User: The target is a ribosomal protein eL8/eL30/eS12/Gadd45 domain-containing protein.

Target sequence: MSLVEKIKEAMKKNRIVYGYREVIKFIRNNKVEIVILANNAPEKVKKMILNSNVPVEIFNGGSKEIGTICGKPYPISVIAVKAEG

Starting antibody Fv, each chain numbered sequentially: VH: DVQLQESGPSLVKPSQTLSLTCSVTGDPRRVVKISWIRKFPGNRLEYMGYVTISGSTYYNPSLKSRISITRDTSKNQYYLDLNSVTTEDTATYYCANQNFDYWGQGTLVTVSA VL: DIVLTQSPATLSVTPGNSVSLSCRASQSVNMFLHWYQQKSHESPRLLIKYTDTLASGIPSRFRGRGRGTRFRLSINSVETEDFGMYFCQQTEEKPLTFGGGTKLEIK

Predicted complex (target, then binder):
Amino acid sequence: MSLVEKIKEAMKKNRIVYGYREVIKFIRNNKVEIVILANNAPEKVKKMILNSNVPVEIFNGGSKEIGTICGKPYPISVIAVKAEG
Amino acid sequence: DVQLQESGPSLVKPSQTLSLTCSVTGDPRRVVKISWIRKFPGNRLEYMGYVTISGSTYYNPSLKSRISITRDTSKNQYYLDLNSVTTEDTATYYCANQNFDYWGQGTLVTVSA
Amino acid sequence: DIVLTQSPATLSVTPGNSVSLSCRASQSVNMFLHWYQQKSHESPRLLIKYTDTLASGIPSRFRGRGRGTRFRLSINSVETEDFGMYFCQQTEEKPLTFGGGTKLEIK
Repeated sequence: MSLVEKIKEAMKKNRIVYGYREVIKFIRNNKVEIVILANNAPEKVKKMILNSNVPVEIFNGGSKEIGTICGKPYPISVIAVKAEG
Repeated sequence: DVQLQESGPSLVKPSQTLSLTCSVTGDPRRVVKISWIRKFPGNRLEYMGYVTISGSTYYNPSLKSRISITRDTSKNQYYLDLNSVTTEDTATYYCANQNFDYWGQGTLVTVSA
Repeated sequence: DIVLTQSPATLSVTPGNSVSLSCRASQSVNMFLHWYQQKSHESPRLLIKYTDTLASGIPSRFRGRGRGTRFRLSINSVETEDFGMYFCQQTEEKPLTFGGGTKLEIK
């Protein structure tokens, strides 16, 4: 399953956390299937996510592309897919 | 997909530096952090540390004065250097990606006079 | 460092029977406890994430449960391919630590 397909499936199930601030708050005490970073995410954002102990992938595309996939009219640098179990 | 492979010498003398390479093939853009883990005789696993694509590192305090983890992004290679080894450093060494779902096959390093 | 204590050290089982492996943490690791299988001459294989979530491609006969400091891995109807070492790992705090392992062997 591609990363785009994973995002769209998670959107249908309301399992996406949008935005850096909300993702950082969420991963402290919740199960995370994966955190997805835009390839143009600010370095401070990448550094904080990569130094945490969560699953991570970098999207082959920027924050504008992630925003579009998520049906938002604005760019999104970081999203998290909540674990189902 | 992603493949990881450790390489380096299988025998190192005490007081020398153990140097290993983790080579990333397949889709190296999907590897954004490499951790080094070793397994001692007797099946004890030890987390050694990591380096990220942003250049950040973490070293286990038990190894901090002796360990260095670096990378060369142009070669898709990640490096472990462990200084001043003793026979206690005899172990199988693994590299793993940020999600711990891809591991190298492991390389046995024996430290012996 | 958070110490993970696994028991028993060795567990002998006849294929088809079920087993349960224990992992105890020296302090709470919340749900950040993971399980790995390692067969002879192979690399560790991630089985369970976050206490109870199956990793990709792992058969449903594997099941994790627990909370805080006490965790168990269950294997329902053990198959011959399941024999090997099992390790728990915590990612609550650095350094990441592993348990001492449980060897699952044929009875």

Reply: All structures and outcomes here come from computation rather than experiment.

User: True or false: with heavy Ser56→Glu, the binder is predicted to bind less well than the starting reference.

Reply: False; predicted binding is about equal, so the reference stays. In CDR-H2, serine only grazes target Lys47 and Asn51. Glutamate packs against both and forms a salt bridge with Lys47, but heavy Tyr50 stops packing on Asn51, which may offset the gain.

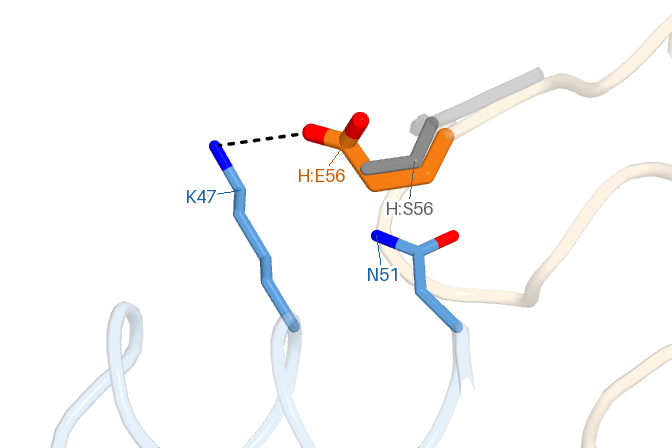
Heavy Ser56→Glu near target Lys47 and Asn51, with the old side chain gray, the new one orange and target residues blue. Each close-up shows one of several predicted models, with close polar atoms joined by dashes; the text goes by what most predictions agree on, which may be fewer bonds.

User: What is the predicted effect of heavy Tyr50→Thr?

Reply: Negative, strongly so. This CDR-H2 tyrosine hydrogen-bonds to target Asn51 and packs against it. Threonine, perhaps too short to do either, yields no reliable pose.

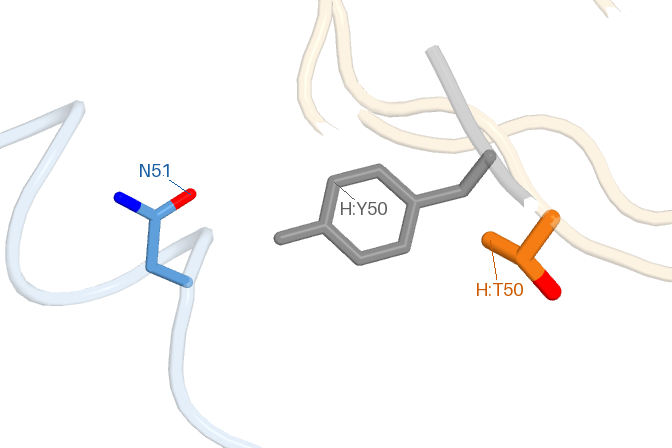
Heavy Tyr50→Thr beside target Asn51.

User: Which way does predicted binding move with light Tyr50→His plus light Leu96→Ile?

Reply: Sharply downward. Light Tyr50 in CDR-L2 packs against target Lys31 and Val32 and hydrogen-bonds to the Val32 backbone, while Leu96 in CDR-L3 just brushes target Asn53. The variant cannot be placed confidently. Tyrosine has more contacts to lose, but neither substitution is isolated.

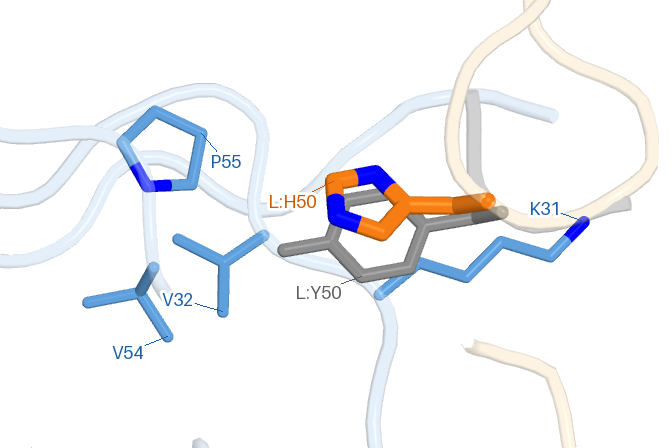
Light Tyr50→His, overlaid on the reference pose, near target Lys31, Val32, Val54 and Pro55.

User: Could heavy Ser54→Leu boost binding?

Reply: Yes, it is predicted to, and this variant becomes the reference. CDR-H2 gives up serine's hydrogen bond to target Glu43, and leucine packs against Lys46, Lys47 and Leu50 on the same helix. Lysine stems are hydrocarbon, so together with Leu50 they probably offer a patch that suits a nonpolar side chain.

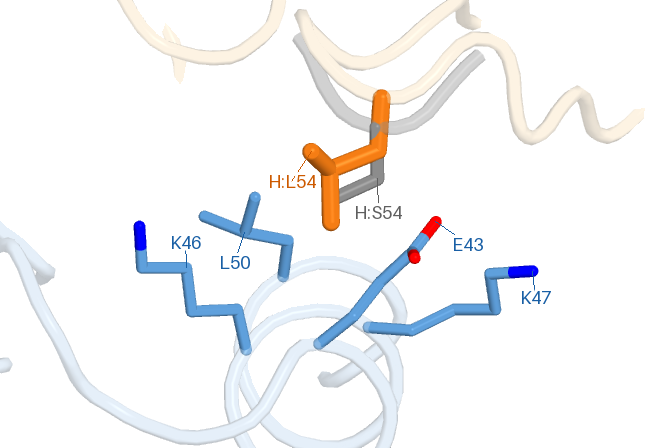
Heavy Ser54→Leu among target Glu43, Lys46, Lys47 and Leu50.

User: With Leu54 in place, does heavy Tyr50→Thr give better predicted affinity than the reference?

Reply: No, far poorer. Here the tyrosine packs on target Asn51 and hydrogen-bonds to both its side chain and backbone. Threonine again leaves the pose uncertain, so the nearby leucine does not compensate.

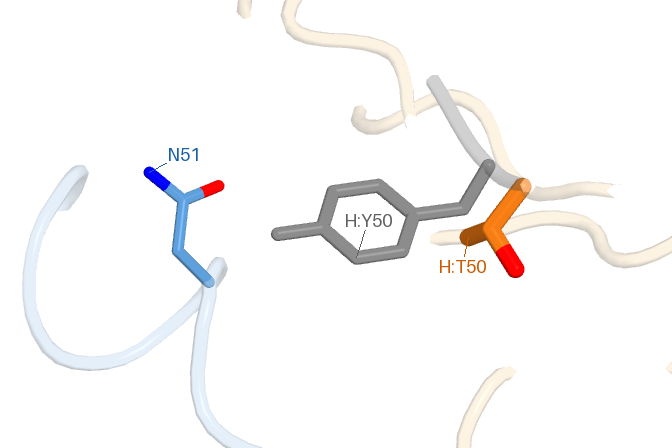
Heavy Tyr50→Thr next to target Asn51.

User: Is heavy Val32→Trp with heavy Asn99→Asp a predicted gain, loss or neutral?

Reply: A large loss. Val32 in CDR-H1 nestles against target Leu50 and Ile58; Asn99 in CDR-H3 packs on target Pro55 and hydrogen-bonds to the Val56 backbone. No dependable pose emerges. Tryptophan may be too bulky, or aspartate may miss asparagine's hydrogen-bond donor; the pair cannot separate these explanations.

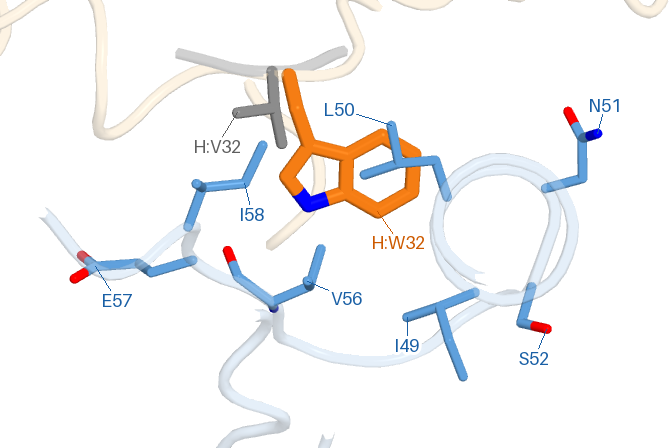
Heavy Val32→Trp, overlaid on the reference pose, near target Leu50, Val56 and Ile58.

User: True or false: heavy Thr52→Ser weakens predicted binding.

Reply: True, and greatly. This CDR-H2 threonine rests against target Leu50, whereas the serine variant has no convincing pose. Serine lacks only a methyl group, suggesting that a close fit matters here.

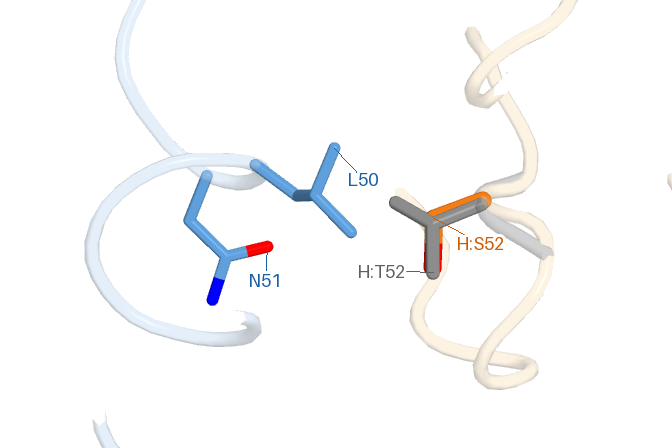
Heavy Thr52→Ser beside target Leu50 and Asn51.

User: What is the predicted effect of heavy Ser56→Gln together with light Asp52→Asn?

Reply: Positive, and both enter the reference. Where serine made glancing contact, glutamine packs against target Lys47 and Asn51 and hydrogen-bonds to the Lys47 backbone. Its amide can donate a hydrogen bond, which glutamate cannot. In CDR-L2, a salt bridge to target Lys31 becomes a hydrogen bond. Light Asn30 also loses its bond to target Asn29, and light Met31 its packing on target Asn29 and Asn30. The credit belongs to the pair.

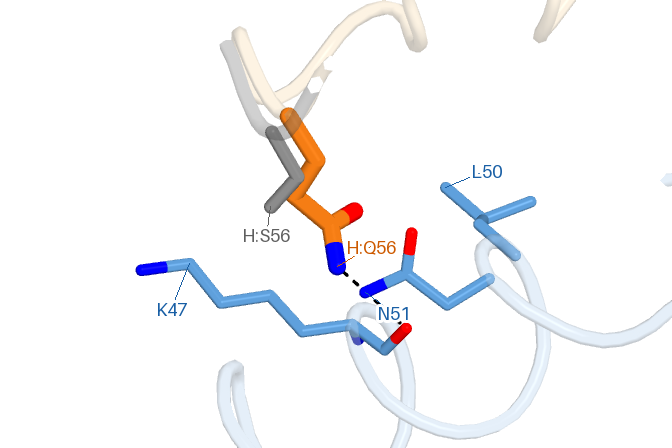
Heavy Ser56→Gln near target Lys47, Leu50 and Asn51.

User: In which direction does heavy Arg30→His shift predicted binding?

Reply: Downward. Arg30 in CDR-H1 forms a salt bridge with Glu57 on a target strand. Histidine, shorter and mostly uncharged, hardly reaches it. Heavy Arg29 gains packing on target Asn60, apparently not enough to compensate.

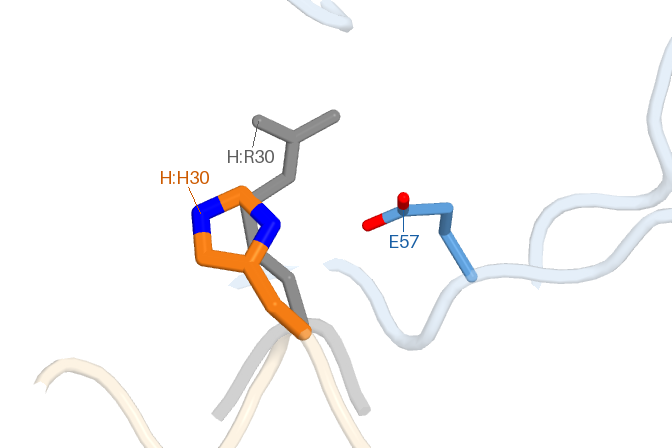
Heavy Arg30→His beside target Glu57.

User: Could heavy Arg30→Thr strengthen binding?

Reply: No, predicted binding falls steeply. The salt bridge to target Glu57 disappears, and threonine keeps no lasting contact with the target, probably because it has neither the reach nor the charge.

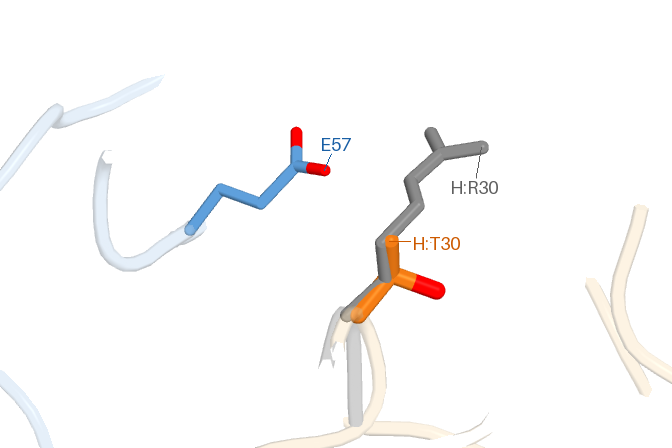
Heavy Arg30→Thr near target Glu57.

User: Does heavy Thr52→Leu with light Tyr50→Phe give better predicted affinity?

Reply: No, much poorer. In the reference, Thr52 touches target Leu50, and light Tyr50 packs on target Lys31, Val32 and Pro55 while bonding to the Val32 backbone. The variant finds no trustworthy pose. Leucine might crowd its site, and phenylalanine lacks the hydroxyl; either or both could be responsible.

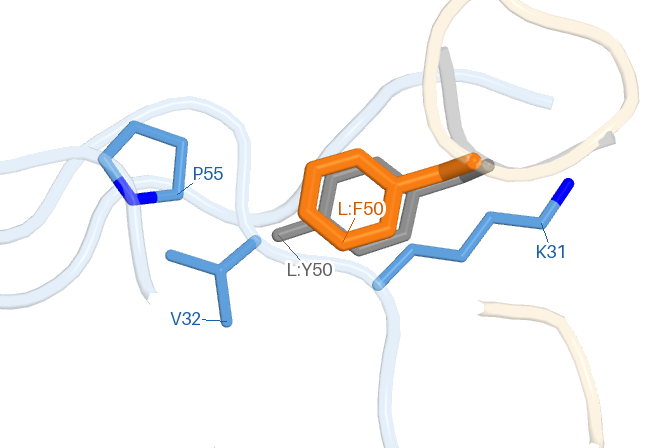
Light Tyr50→Phe, overlaid on the reference pose, near target Lys31, Val32 and Pro55.

User: How would you label heavy Gln56→Ser plus light Met31→Tyr: gain, loss or neutral?

Reply: A predicted loss. Returning to serine removes the bond to the target Lys47 backbone and most packing on Lys47 and Asn51. In CDR-L1, tyrosine packs on target Lys31 as methionine does. Heavy Tyr50 regains packing on target Asn51, while light Tyr50 loses its bond to target Val32. This fits a useful role for glutamine without isolating it.

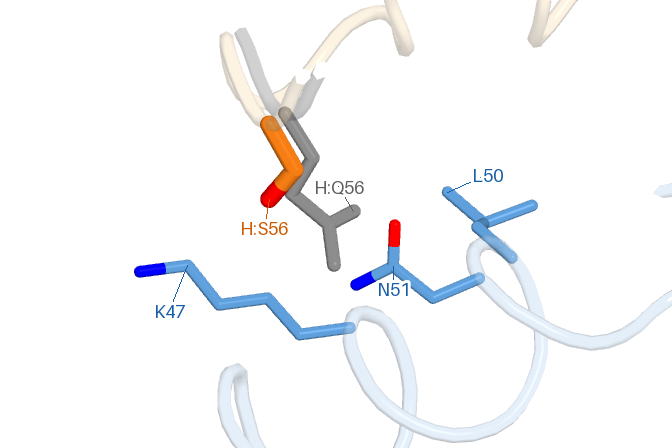
Heavy Gln56→Ser near target Lys47, Leu50 and Asn51.

User: True or false: heavy Arg30→Tyr with light Asn52→Tyr lowers predicted binding.

Reply: True, by a wide margin. The substitutions replace the arginine paired with target Glu57 and the asparagine bonded to target Lys31. With no reliable pose, the tyrosines' contacts are unknown.

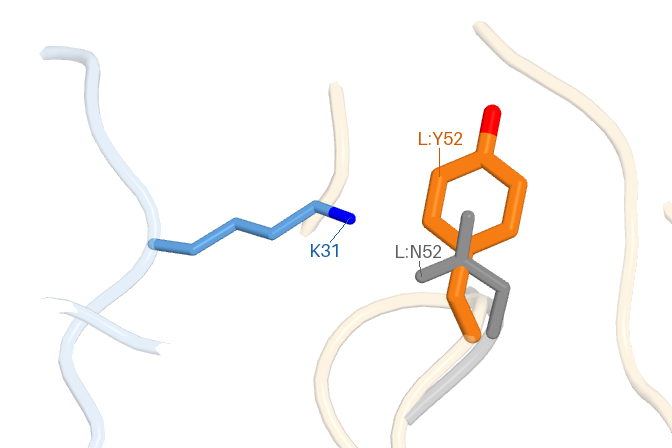
Light Asn52→Tyr, overlaid on the reference pose, beside target Lys31.

User: What is the predicted effect of heavy Arg30→Tyr alone?

Reply: Strongly negative. Tyrosine packs against target Glu57 but cannot form a salt bridge. With histidine and threonine also faring poorly, positive charge seems to be what counts. This substitution could account for the preceding result by itself, leaving light Asn52→Tyr unresolved.

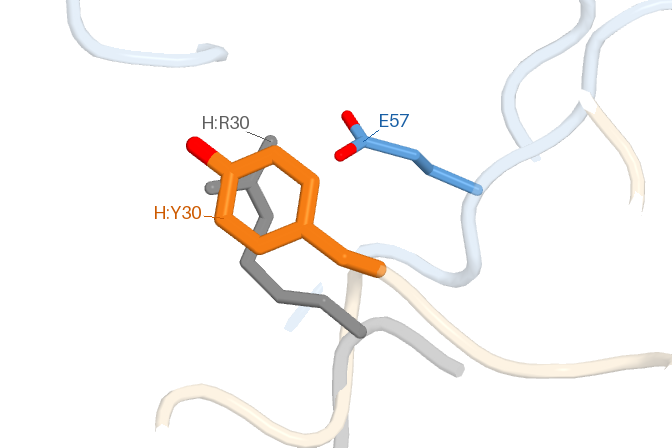
Heavy Arg30→Tyr beside target Glu57.

User: Which way does light Asn30→Lys move predicted binding?

Reply: Upward, and it joins the reference. In CDR-L1, asparagine only skims target Asn29. Lysine hydrogen-bonds to that residue and to the target Arg28 backbone, plausibly because its longer chain reaches the end of their helix. Light Met31 regains packing on target Asn29 and Asn30, and light Phe32 adds packing on Arg28, although light Tyr50 loses its bond to target Val32.

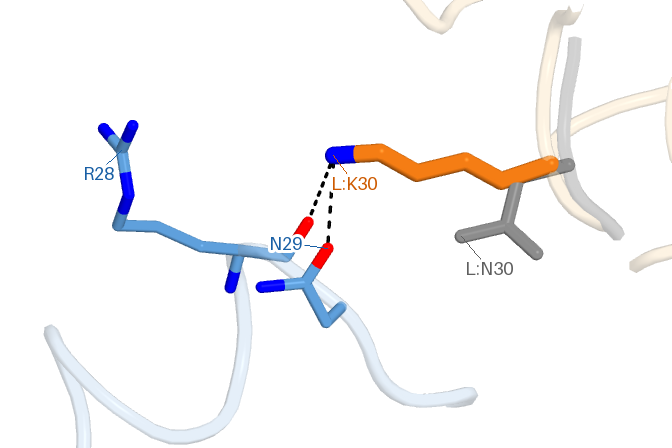
Light Asn30→Lys near target Arg28 and Asn29.

User: Could light Phe32→Ala improve binding?

Reply: No, it is expected to reduce it. The CDR-L1 ring lies against target Arg28 and Asn29, while alanine holds no stable contact. Light Lys30 also loses its bond to the Arg28 backbone, and light Met31 its packing on target Asn29 and Asn30. The ring probably helps seat the whole loop.

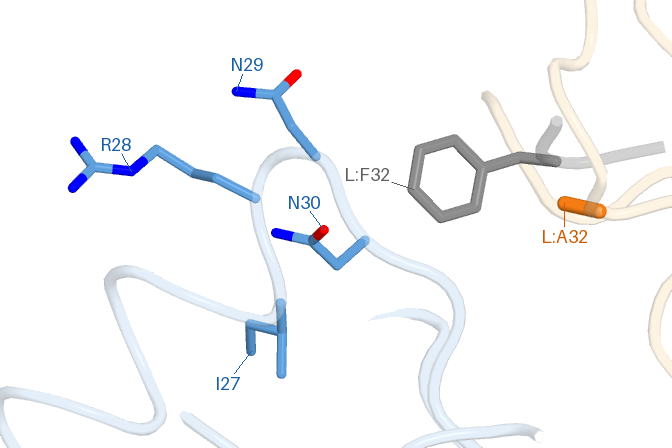
Light Phe32→Ala near target Ile27, Arg28, Asn29 and Asn30.

User: Does heavy Tyr50→Lys give better predicted affinity than the reference?

Reply: No, far poorer. Lysine keeps tyrosine's hydrogen bonds to the side chain and backbone of target Asn51, so the contacts do not explain the drop. Since threonine also fares badly, the ring's shape or rigidity may matter.

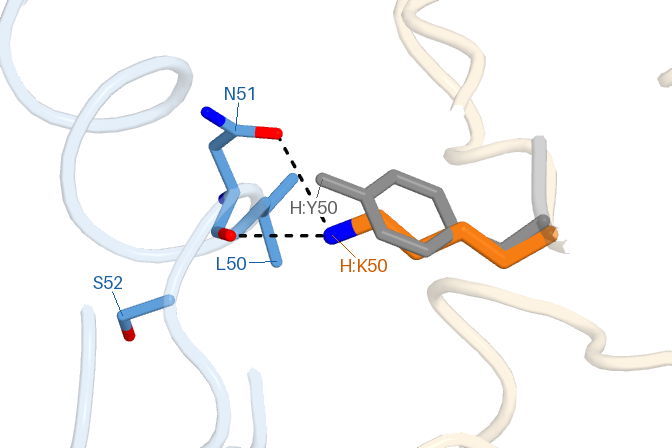
Heavy Tyr50→Lys near target Leu50, Asn51 and Ser52.

User: Is heavy Arg29→Tyr a predicted gain, loss or neutral?

Reply: Neutral, so the reference is unchanged. This CDR-H1 arginine only brushes target Asn60, and tyrosine makes no persistent contact. There seems to be little to lose here.

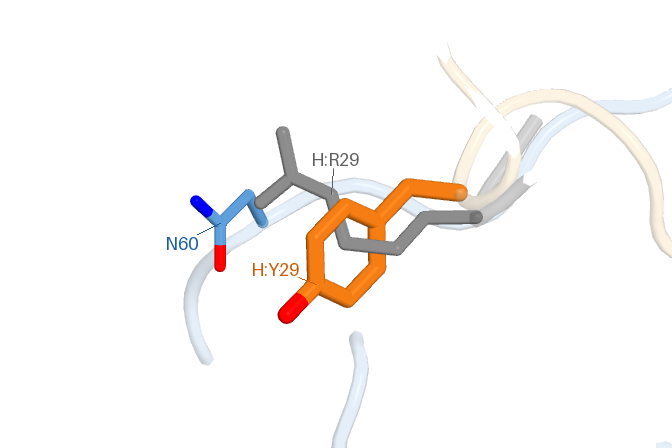
Heavy Arg29→Tyr near target Asn60.

User: Which design is best overall?

Reply: The one carrying heavy Ser54→Leu, heavy Ser56→Gln, light Asn30→Lys and light Asp52→Asn. Its predicted binding is far better than the starting design's, and its interface is modelled with confidence.

Final sequence: VH: DVQLQESGPSLVKPSQTLSLTCSVTGDPRRVVKISWIRKFPGNRLEYMGYVTILGQTYYNPSLKSRISITRDTSKNQYYLDLNSVTTEDTATYYCANQNFDYWGQGTLVTVSA VL: DIVLTQSPATLSVTPGNSVSLSCRASQSVKMFLHWYQQKSHESPRLLIKYTNTLASGIPSRFRGRGRGTRFRLSINSVETEDFGMYFCQQTEEKPLTFGGGTKLEIK

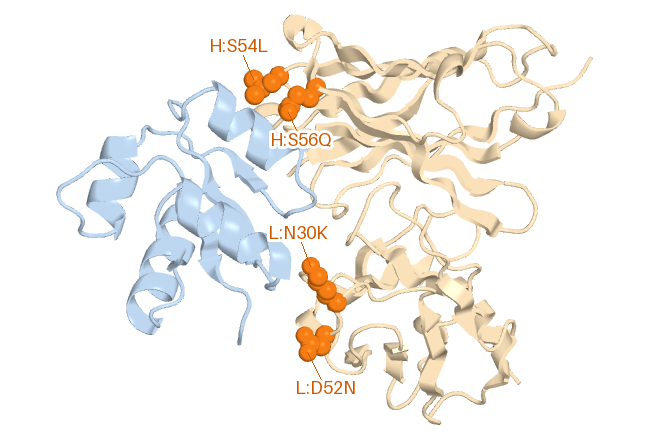
The final complex, with the target pale blue, the binder pale orange and side chains that differ from the start as orange spheres.

User: What does this target want from a binder?

Reply: On the heavy chain, the predictions favor a long, positive side chain at 30 for target Glu57, and close packing around target Leu50 from Val32, Thr52 and a nonpolar Leu54. They favor tyrosine at 50 against target Asn51 and, from paired substitutions, glutamine at 56 against target Lys47. Heavy Lys33, Gln98 and Asn99 hold the target backbone at Leu50, Ser52 and Val56, though none is varied alone.

On the light chain, they favor a long hydrogen-bond donor at 30 and an aromatic ring at 32 for target Arg28 and Asn29. Light Met31, Tyr50 and Asn52 surround target Lys31, where a salt bridge appears dispensable, and the unvaried light Thr91 and Lys94 bond to target Asn53 and Asn51.

The predictions argue against removing the charge at heavy 30, replacing heavy Tyr50, or trimming heavy Thr52 or light Phe32. Bulk at heavy 32 and replacements for light Tyr50 look risky too, though that evidence comes only from pairs.